Antibody Changes at the Surface of a LysM Domain-Containing Protein

The target is a bacterial LysM domain-containing protein, possibly a single domain of it: MTDNTQFGIYLNSQQGLVVRITSTYWIPESPEWIYVTAESNATLVEIRQIAKRNSLVDDPDAITWGRIPMKDEDKDT

The starting antibody Fv, numbered sequentially along each chain, is: VH: QVQLQQSGAELVRPGTSVKVSCKASGYTFTNSRFEWIKQRPGQGLEWIGVIYPSSGETNYNEKFRVKATLTADKSSSTAYMQLSSLTSDDSAVYFCARGVNFYWGQGTLVTVSA VL: DIVMTQAAPSVPVTPGESVSISCRSSKSLSDNPNIQSLFWFLQRPGQSPQVLIYRASFRHSGVPDRFSGSGSGTAFTLRISRVEAEDVGVYYCMQAFDGTWTFGSGTRLEIK

The two are predicted to dock like this:
């Protein structure tokens, strides 16, 4: 058993940015990264409501999509 | 380094109103939110409500929805709470707290005395 | 409305021993298994509350590792090992689920 990765939506509580994790290429680090939901197709409205309901960030309405680091091959697409 | 400085103690009569301020200083704030909490002497903590200064949006504990009015002034980085129609039950220390980092002000003592 | 219950109003402890403080909520504090909207605060005499644990189990920066939080759903525990004199005060749990904050009634830790 090499990895216990949870795919889905992660929120950076300090930056107010969310990312969708669908592979083991890059895994967000704790503690500022919060695993929000396994529903990879969650909308910003749904994510903002979860963050507001659970007090995950100071301004849930400012939450927006961030970017994960890209593989070199992906940068050319 | 973030500090919340609350206004000084208030001694007020029943039936009047009082306005408590909470000034934020240090690095921060377009994305702040401010909570208000009541603590009577020797008693526990009661949440009053929250304000988001960027939008002016508020959410109140229903117990306080008529008693308390929360406002904010972004230009002075100051949150306010007004308590109306004061009674002896309103005598307490009132705290402001900032954000999910839970920075707390020093508290403001309000004493309602006939 | 969510009710937060701390059944013990006080807990005496001998320095160096361990203690657990319990907190229960009237409904689950989670809309998914990864987020428990439960926080622990310490209020020392004459001071403002300070956060110890966020999201049930994560220590705030600078909090000694002898403080630990656990639990999920409706039942939560703060454990303090090797209690020191500086740990005296009132411990509050707080829920932040469902758009509101609700504090428990507090548990006073007393050194015997």
């Amino acid at each position: 058993m090499t990895d216990n990765t949870q795919f889905g939506i992660y929120l950076n509580s300090q930056q107010g940015l969310v990312v969708r994790i669908t592979s083991t290429y890059w895994i967000p680090e704790s503690p500022e990264w919060i695993y929000v939901t396994a529903e990879s197709n969650a909308t910003l409205v749904e994510i903002r409501q979860i963050a507001k309901r659970n007090s995950l960030v100071d301004d849930p309405d400012a939450i927006t999509w961030g970017r994960i680091p890209m593989k070199d091959e992906d940068k050319d697409t | 380094q973030v500090q919340l400085q609350q206004s000084g103690a208030e001694l007020v009569r029943p039936g009047t109103s009082v306005k408590v301020s909470c000034k934020a200083s240090g690095y921060t704030f377009t994305n702040s939110r401010f909570e208000w909490i009541k603590q009577r002497p020797g008693q526990g903590l009661e949440w009053i409500g929250v304000i988001y200064p960027s939008s002016g949006e508020t959410n109140y504990n229903e117990k306080f929805r008529v008693k308390a009015t929360l406002t904010a002034d972004k230009s002075s980085s100051t949150a306010y709470m007004q308590l109306s129609s004061l009674t002896s039950d309103d005598s307490a220390v009132y705290f402001c707290a900032r954000g999910v980092n839970f920075y707390w002000g020093q508290g403001t003592l309000v004493t309602v005395s006939a | 409305d969510i009710v937060m219950t701390q059944a013990a109003p006080s807990v005496p402890v001998t320095p160096g021993e361990s203690v657990s403080i319990s907190c229960r909520s009237s409904k689950s504090l989670s809309d998914n298994p990864n987020i428990q909207s439960l926080f622990w605060f310490l209020q020392r005499p004459g001071q403002s509350p300070q956060v110890l644990i966020y999201r049930a189990s994560f220590r705030h920066s600078g909090v000694p590792d002898r403080f630990s939080g656990s639990g999920s759903g409706t039942a939560f525990t703060l454990r303090i090992s090797r209690v020191e004199a500086e740990d005296v005060g009132v411990y509050y749990c707080m829920q932040a689920f469902d758009g509101t904050w609700t504090f428990g009634s507090g548990t006073r830790l007393e050194i015997k």

All structures and binding effects described here come from computation rather than experiment.

The first design makes light-chain N32D/F97L. In CDR-L1, N32 hydrogen-bonds to the backbone of target V36, while F97 in CDR-L3 rests against target R53 and N54. Predicted binding is essentially unchanged, so the starting antibody remains the reference, the best design so far. D32 pairs with target R53 and contacts I50 and N54, but L97 only grazes the target, and the salt bridges of light-chain D31 and heavy-chain E57 disappear. Gains and losses plausibly cancel.

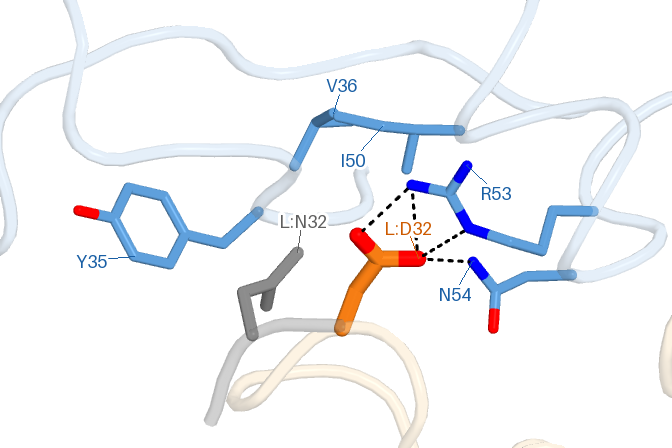
Light-chain N32D beside target V36, I50, R53 and N54, with the old side chain gray, the new one orange and target residues blue. Only one of the repeated predictions is pictured each time, with dashes for its possible hydrogen bonds; the text counts only contacts that most of the models share.

Heavy-chain T30V/S54N alters CDR-H1 and CDR-H2 residues that only brush target D59. The design ranks level with the reference and is set aside. V30 has no stable contact and N54 stays marginal, probably because neither neutral side chain offers the aspartate much.

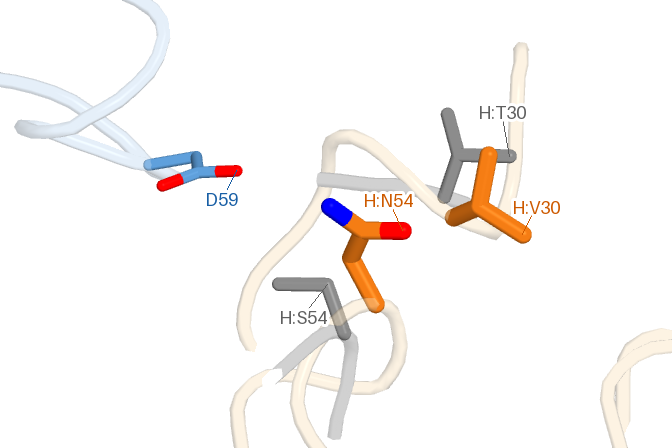
Heavy-chain T30V/S54N near target D59.

Light-chain I35V/R55K replaces a CDR-L1 isoleucine lying against target N54 and L56 and a CDR-L2 arginine lying against target I34. The pair is predicted to weaken binding, and no reliable complex emerges. Although conservative, both changes shorten a packing side chain, which may loosen the fit.

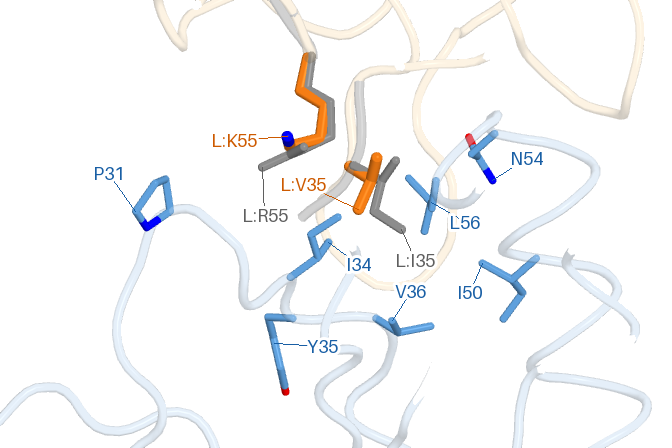
Light-chain I35V/R55K laid onto the reference pose, near target I34, N54 and L56.

Heavy-chain G99R is next combined with light-chain A96N. The CDR-H3 glycine skims target D58, and the CDR-L3 alanine skims target R53, N54 and S55. This design ranks worse, with its placement uncertain. Either site may lack room for a larger residue.

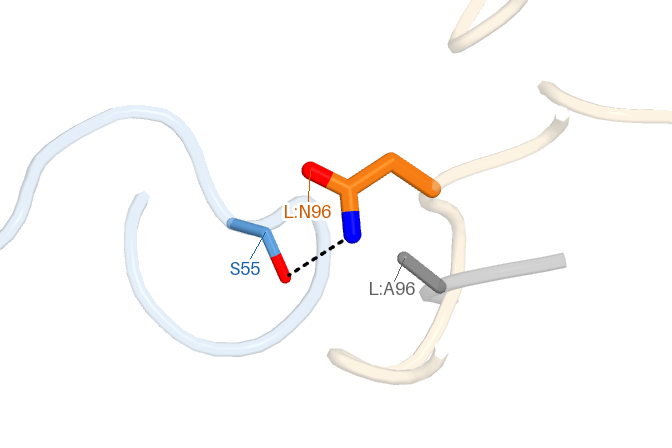
Light-chain A96N beside target S55.

Heavy-chain R33H, with light-chain A96Q, changes that same alanine and a CDR-H1 arginine that packs and hydrogen-bonds with target S55. The result is a poorer predicted binder whose position is unresolved. Histidine lacks arginine's reach, though crowding by glutamine could equally be responsible.

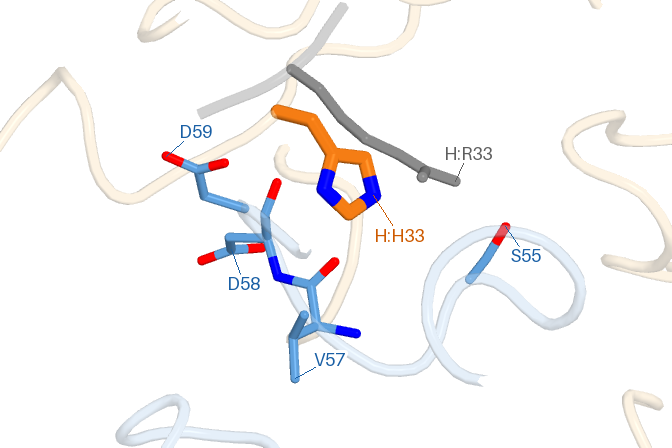
Heavy-chain R33H near target S55, V57, D58 and D59.

Heavy-chain G99D and light-chain S37G replace the glycine near target D58 and a CDR-L1 serine hydrogen-bonded to target N54. Together they are predicted to diminish binding, and the docking is unreliable. Removing the hydroxyl or placing an acid beside target D58 could each explain this.

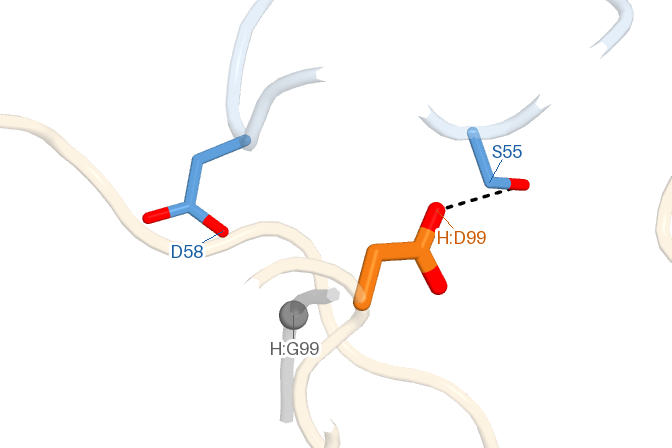
Heavy-chain G99D near target S55 and D58.

Heavy-chain S32G/S54R changes serines at the fringes of target D58 and D59, respectively. The design is predicted to strengthen binding and becomes the reference. R54 forms a salt bridge with target D59, and heavy-chain Y52 gains packing on target P60, although heavy-chain R33 leaves target S55. A long, positive side chain seems to suit this acidic stretch better than the earlier asparagine, but G32, still barely in contact, may contribute through loop flexibility.

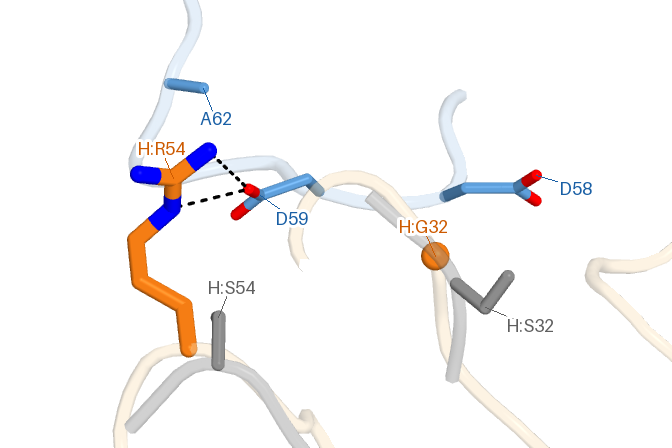
Heavy-chain S32G/S54R near target D58, D59 and A62.

Light-chain I35K/A96D introduces charges where I35 now nestles among target I34, V36, N54 and L56, and A96 makes a backbone hydrogen bond with target S55. It is a much poorer predicted binder, lacking a dependable pose. Burying lysine in a largely nonpolar patch is probably costly, and aspartate may crowd position 96.

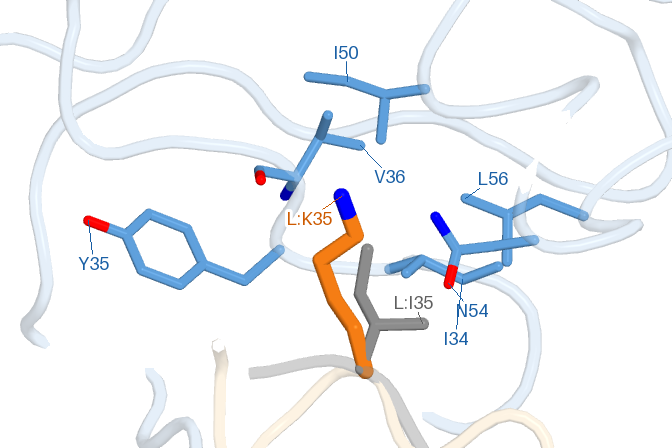
Light-chain I35K laid onto the reference pose, among target I34, V36, N54 and L56.

Heavy-chain Y52N and light-chain D31G replace a CDR-H2 ring resting on target K52 and P60 and a CDR-L1 acid bonded to target R53 and N54. The design ranks far worse and cannot be placed with confidence. Both replacements are smaller, so support may be lost under both chains at once.

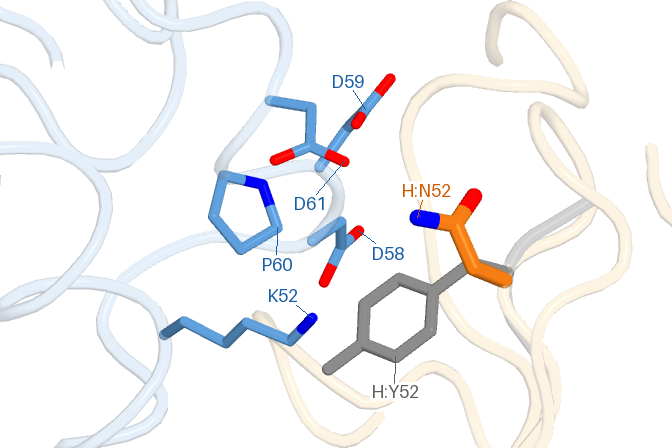
Heavy-chain Y52N laid onto the reference pose, near target K52 and P60.

Light-chain D31H/F97A changes that same acid and the phenylalanine against target R53 and N54. It is predicted to boost binding greatly and becomes the reference. H31 packs on target I50 and hydrogen-bonds to the backbone of target V36, while A97 makes little contact. The backbone bond to target R53 passes from light-chain D98 to G99, and heavy-chain R33 regains target S55. The salt bridge at position 31 thus appears dispensable when a ring supplies other contacts, though the smaller alanine may also help the loops settle.

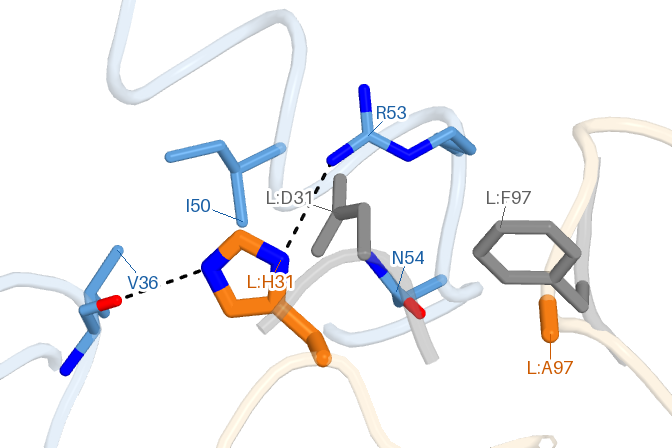
Light-chain D31H/F97A near target V36, I50, R53 and N54.

Heavy-chain R98Y is then joined to light-chain N34Y/Y54T/S61Q. R98 in CDR-H3 forms a salt bridge with target D58. On the light chain, N34 in CDR-L1 packs on target Y35, framework Y54 grazes target P31, and S61 in CDR-L2 has no lasting contact. The design ranks better and is carried forward as the reference. Light-chain Y34 keeps the contact with target Y35 and also packs and hydrogen-bonds with target Q6, while the other new residues make no persistent contact. Heavy-chain T30 and the backbone of heavy-chain R33 now bond to target D58. The broader tyrosine and these bonds may outweigh the lost salt bridge, but no single change can be credited.

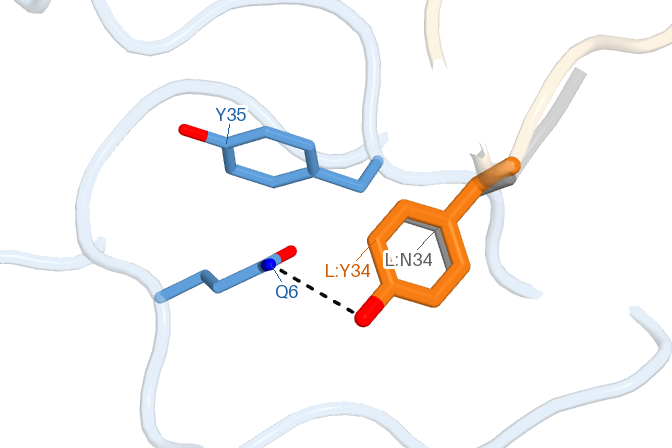
Light-chain N34Y beside target Q6 and Y35.

Heavy-chain E57D/G99P shortens a CDR-H2 acid that pairs with target K52 close to the like-charged D61, and replaces the glycine near target D58. The changes are predicted to weaken binding. D57 keeps the salt bridge, but heavy-chain T30 and R33 trade their bonds with target V57 and D58 for ones with D59 and S55. Proline may distort the loop, consistent with a preference for glycine here, although position 99 is never changed alone.

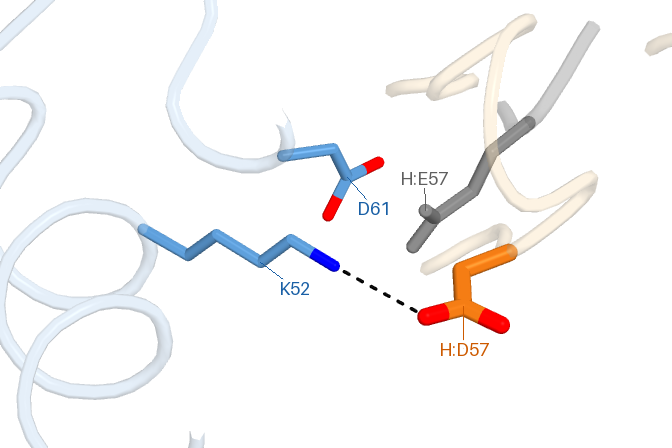
Heavy-chain E57D near target K52 and D61.

Heavy-chain T30M and light-chain N32V replace residues hydrogen-bonded to target D58 and the backbone of target V36, respectively. Predicted binding holds steady, and the reference stands. Neither nonpolar side chain keeps its bond, but heavy-chain R54 gains packing on target D59 and light-chain I35 on target V36, perhaps in compensation. Both positions look tolerant, as they did earlier.

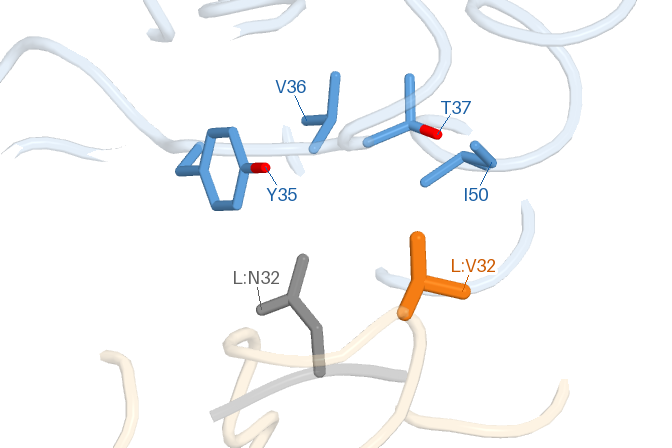
Light-chain N32V near target Y35, V36, T37 and I50.

Heavy-chain R33Y accompanies light-chain I35V. The arginine engages target S55, V57 and D58, and the isoleucine packs on target I34, N54 and L56. This design ranks far worse and yields no trustworthy complex. A ring may fit poorly where the flexible arginine lies, as with histidine, and valine may underfill its patch. The two effects cannot be separated.

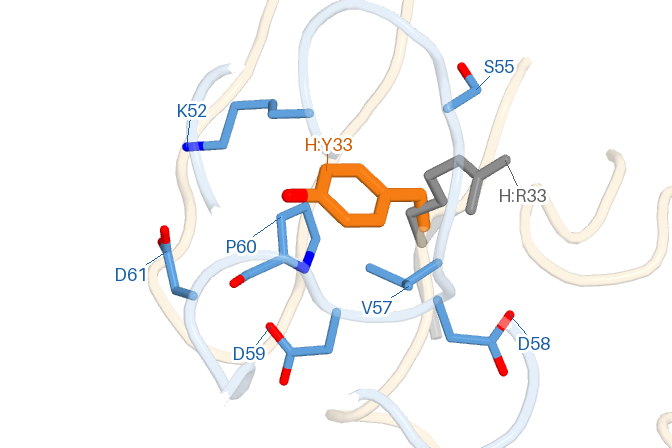
Heavy-chain R33Y laid onto the reference pose, near target S55, V57 and D58.

Heavy-chain N101D in CDR-H3 and light-chain S37T alter hydrogen-bond partners of target Q14 and N54, respectively. They are predicted to diminish binding sharply. D101 keeps its bond, but T37 merely packs on target N54, and light-chain H31 and I35 lose contact with target I50 and I34. Threonine's methyl may displace CDR-L1, or the added charge may be unwelcome on this acidic target.

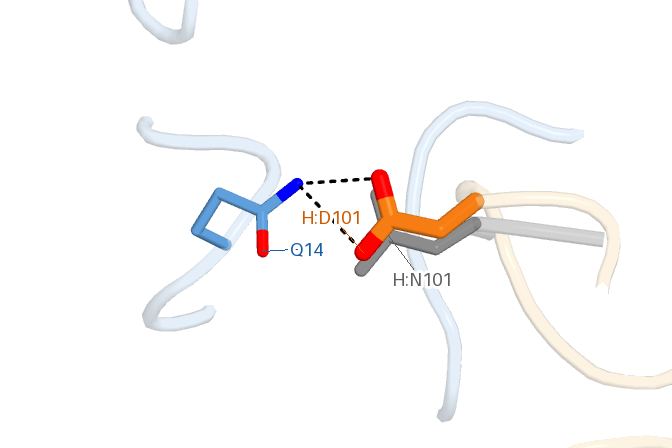
Heavy-chain N101D beside target Q14.

Light-chain Y34K/G99Q replaces the tyrosine spanning target Q6 and Y35 and the CDR-L3 glycine whose backbone bonds to target R53. The design is a far poorer predicted binder. K34 retains only target Y35, Q99 packs on target R53 without the backbone bond, and light-chain W101 loses its hydrogen bond to target S55. Both the missing ring and a less flexible CDR-L3 are plausible causes.

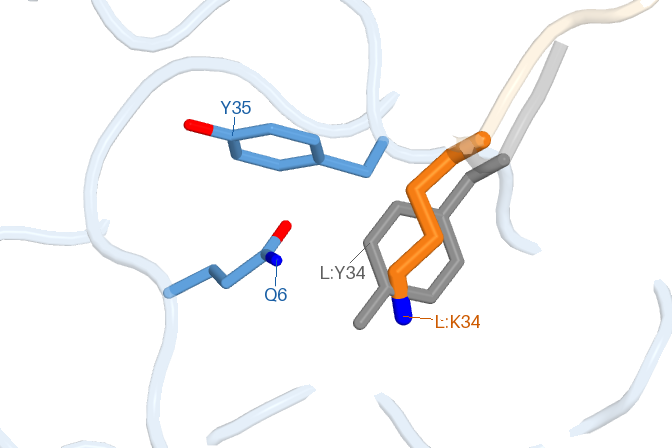
Light-chain Y34K beside target Q6 and Y35.

The best design overall carries heavy-chain S32G/S54R/R98Y and light-chain D31H/N34Y/Y54T/S61Q/F97A. It ranks far better than the starting antibody, and its interface is modelled with confidence.

Its sequence is: VH: QVQLQQSGAELVRPGTSVKVSCKASGYTFTNGRFEWIKQRPGQGLEWIGVIYPRSGETNYNEKFRVKATLTADKSSSTAYMQLSSLTSDDSAVYFCAYGVNFYWGQGTLVTVSA VL: DIVMTQAAPSVPVTPGESVSISCRSSKSLSHNPYIQSLFWFLQRPGQSPQVLITRASFRHQGVPDRFSGSGSGTAFTLRISRVEAEDVGVYYCMQAADGTWTFGSGTRLEIK

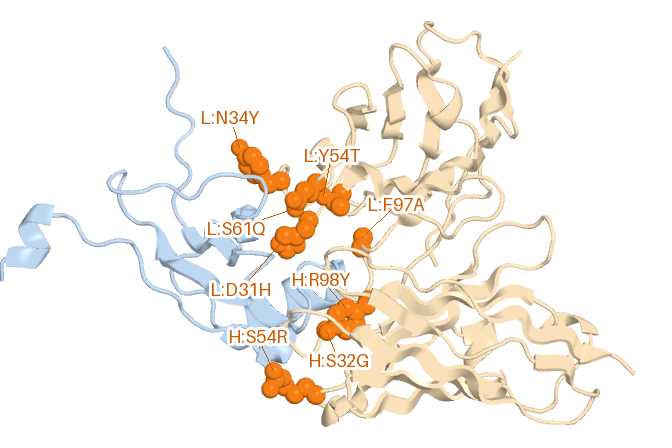
The final complex, with the target pale blue, the antibody pale orange and the changed side chains shown as orange spheres.

The predictions favor a binder that holds the target from K52 to P60 together with the nearby strand from I34 to V36, though the evidence for each position comes from combined changes. On the heavy chain, they favor arginine at 54 for target D59, an acid at 57 for target K52, and tyrosine at 52 against target P60. Heavy-chain R33 and V100 line the target loop from S55 to D58, and neutral N101 meets target Q14. On the light chain, they favor histidine at 31 against target I50, tyrosine at 34 across target Q6 and Y35, isoleucine at 35 on the patch around target L56, and serine at 37 for target N54. Light-chain R55 covers target P31 and I34, and W101 bonds to target S55.

Heavy-chain position 30 and light-chain position 32 appear permissive, and light-chain position 97 needs no ring. The predictions disfavor enlarging light-chain A96 or the glycine at 99 in either chain, putting a ring at heavy-chain position 33, and shortening or charging light-chain I35. Salt bridges are not uniformly needed, since two of the improved designs each give one up while gaining packing and hydrogen bonds.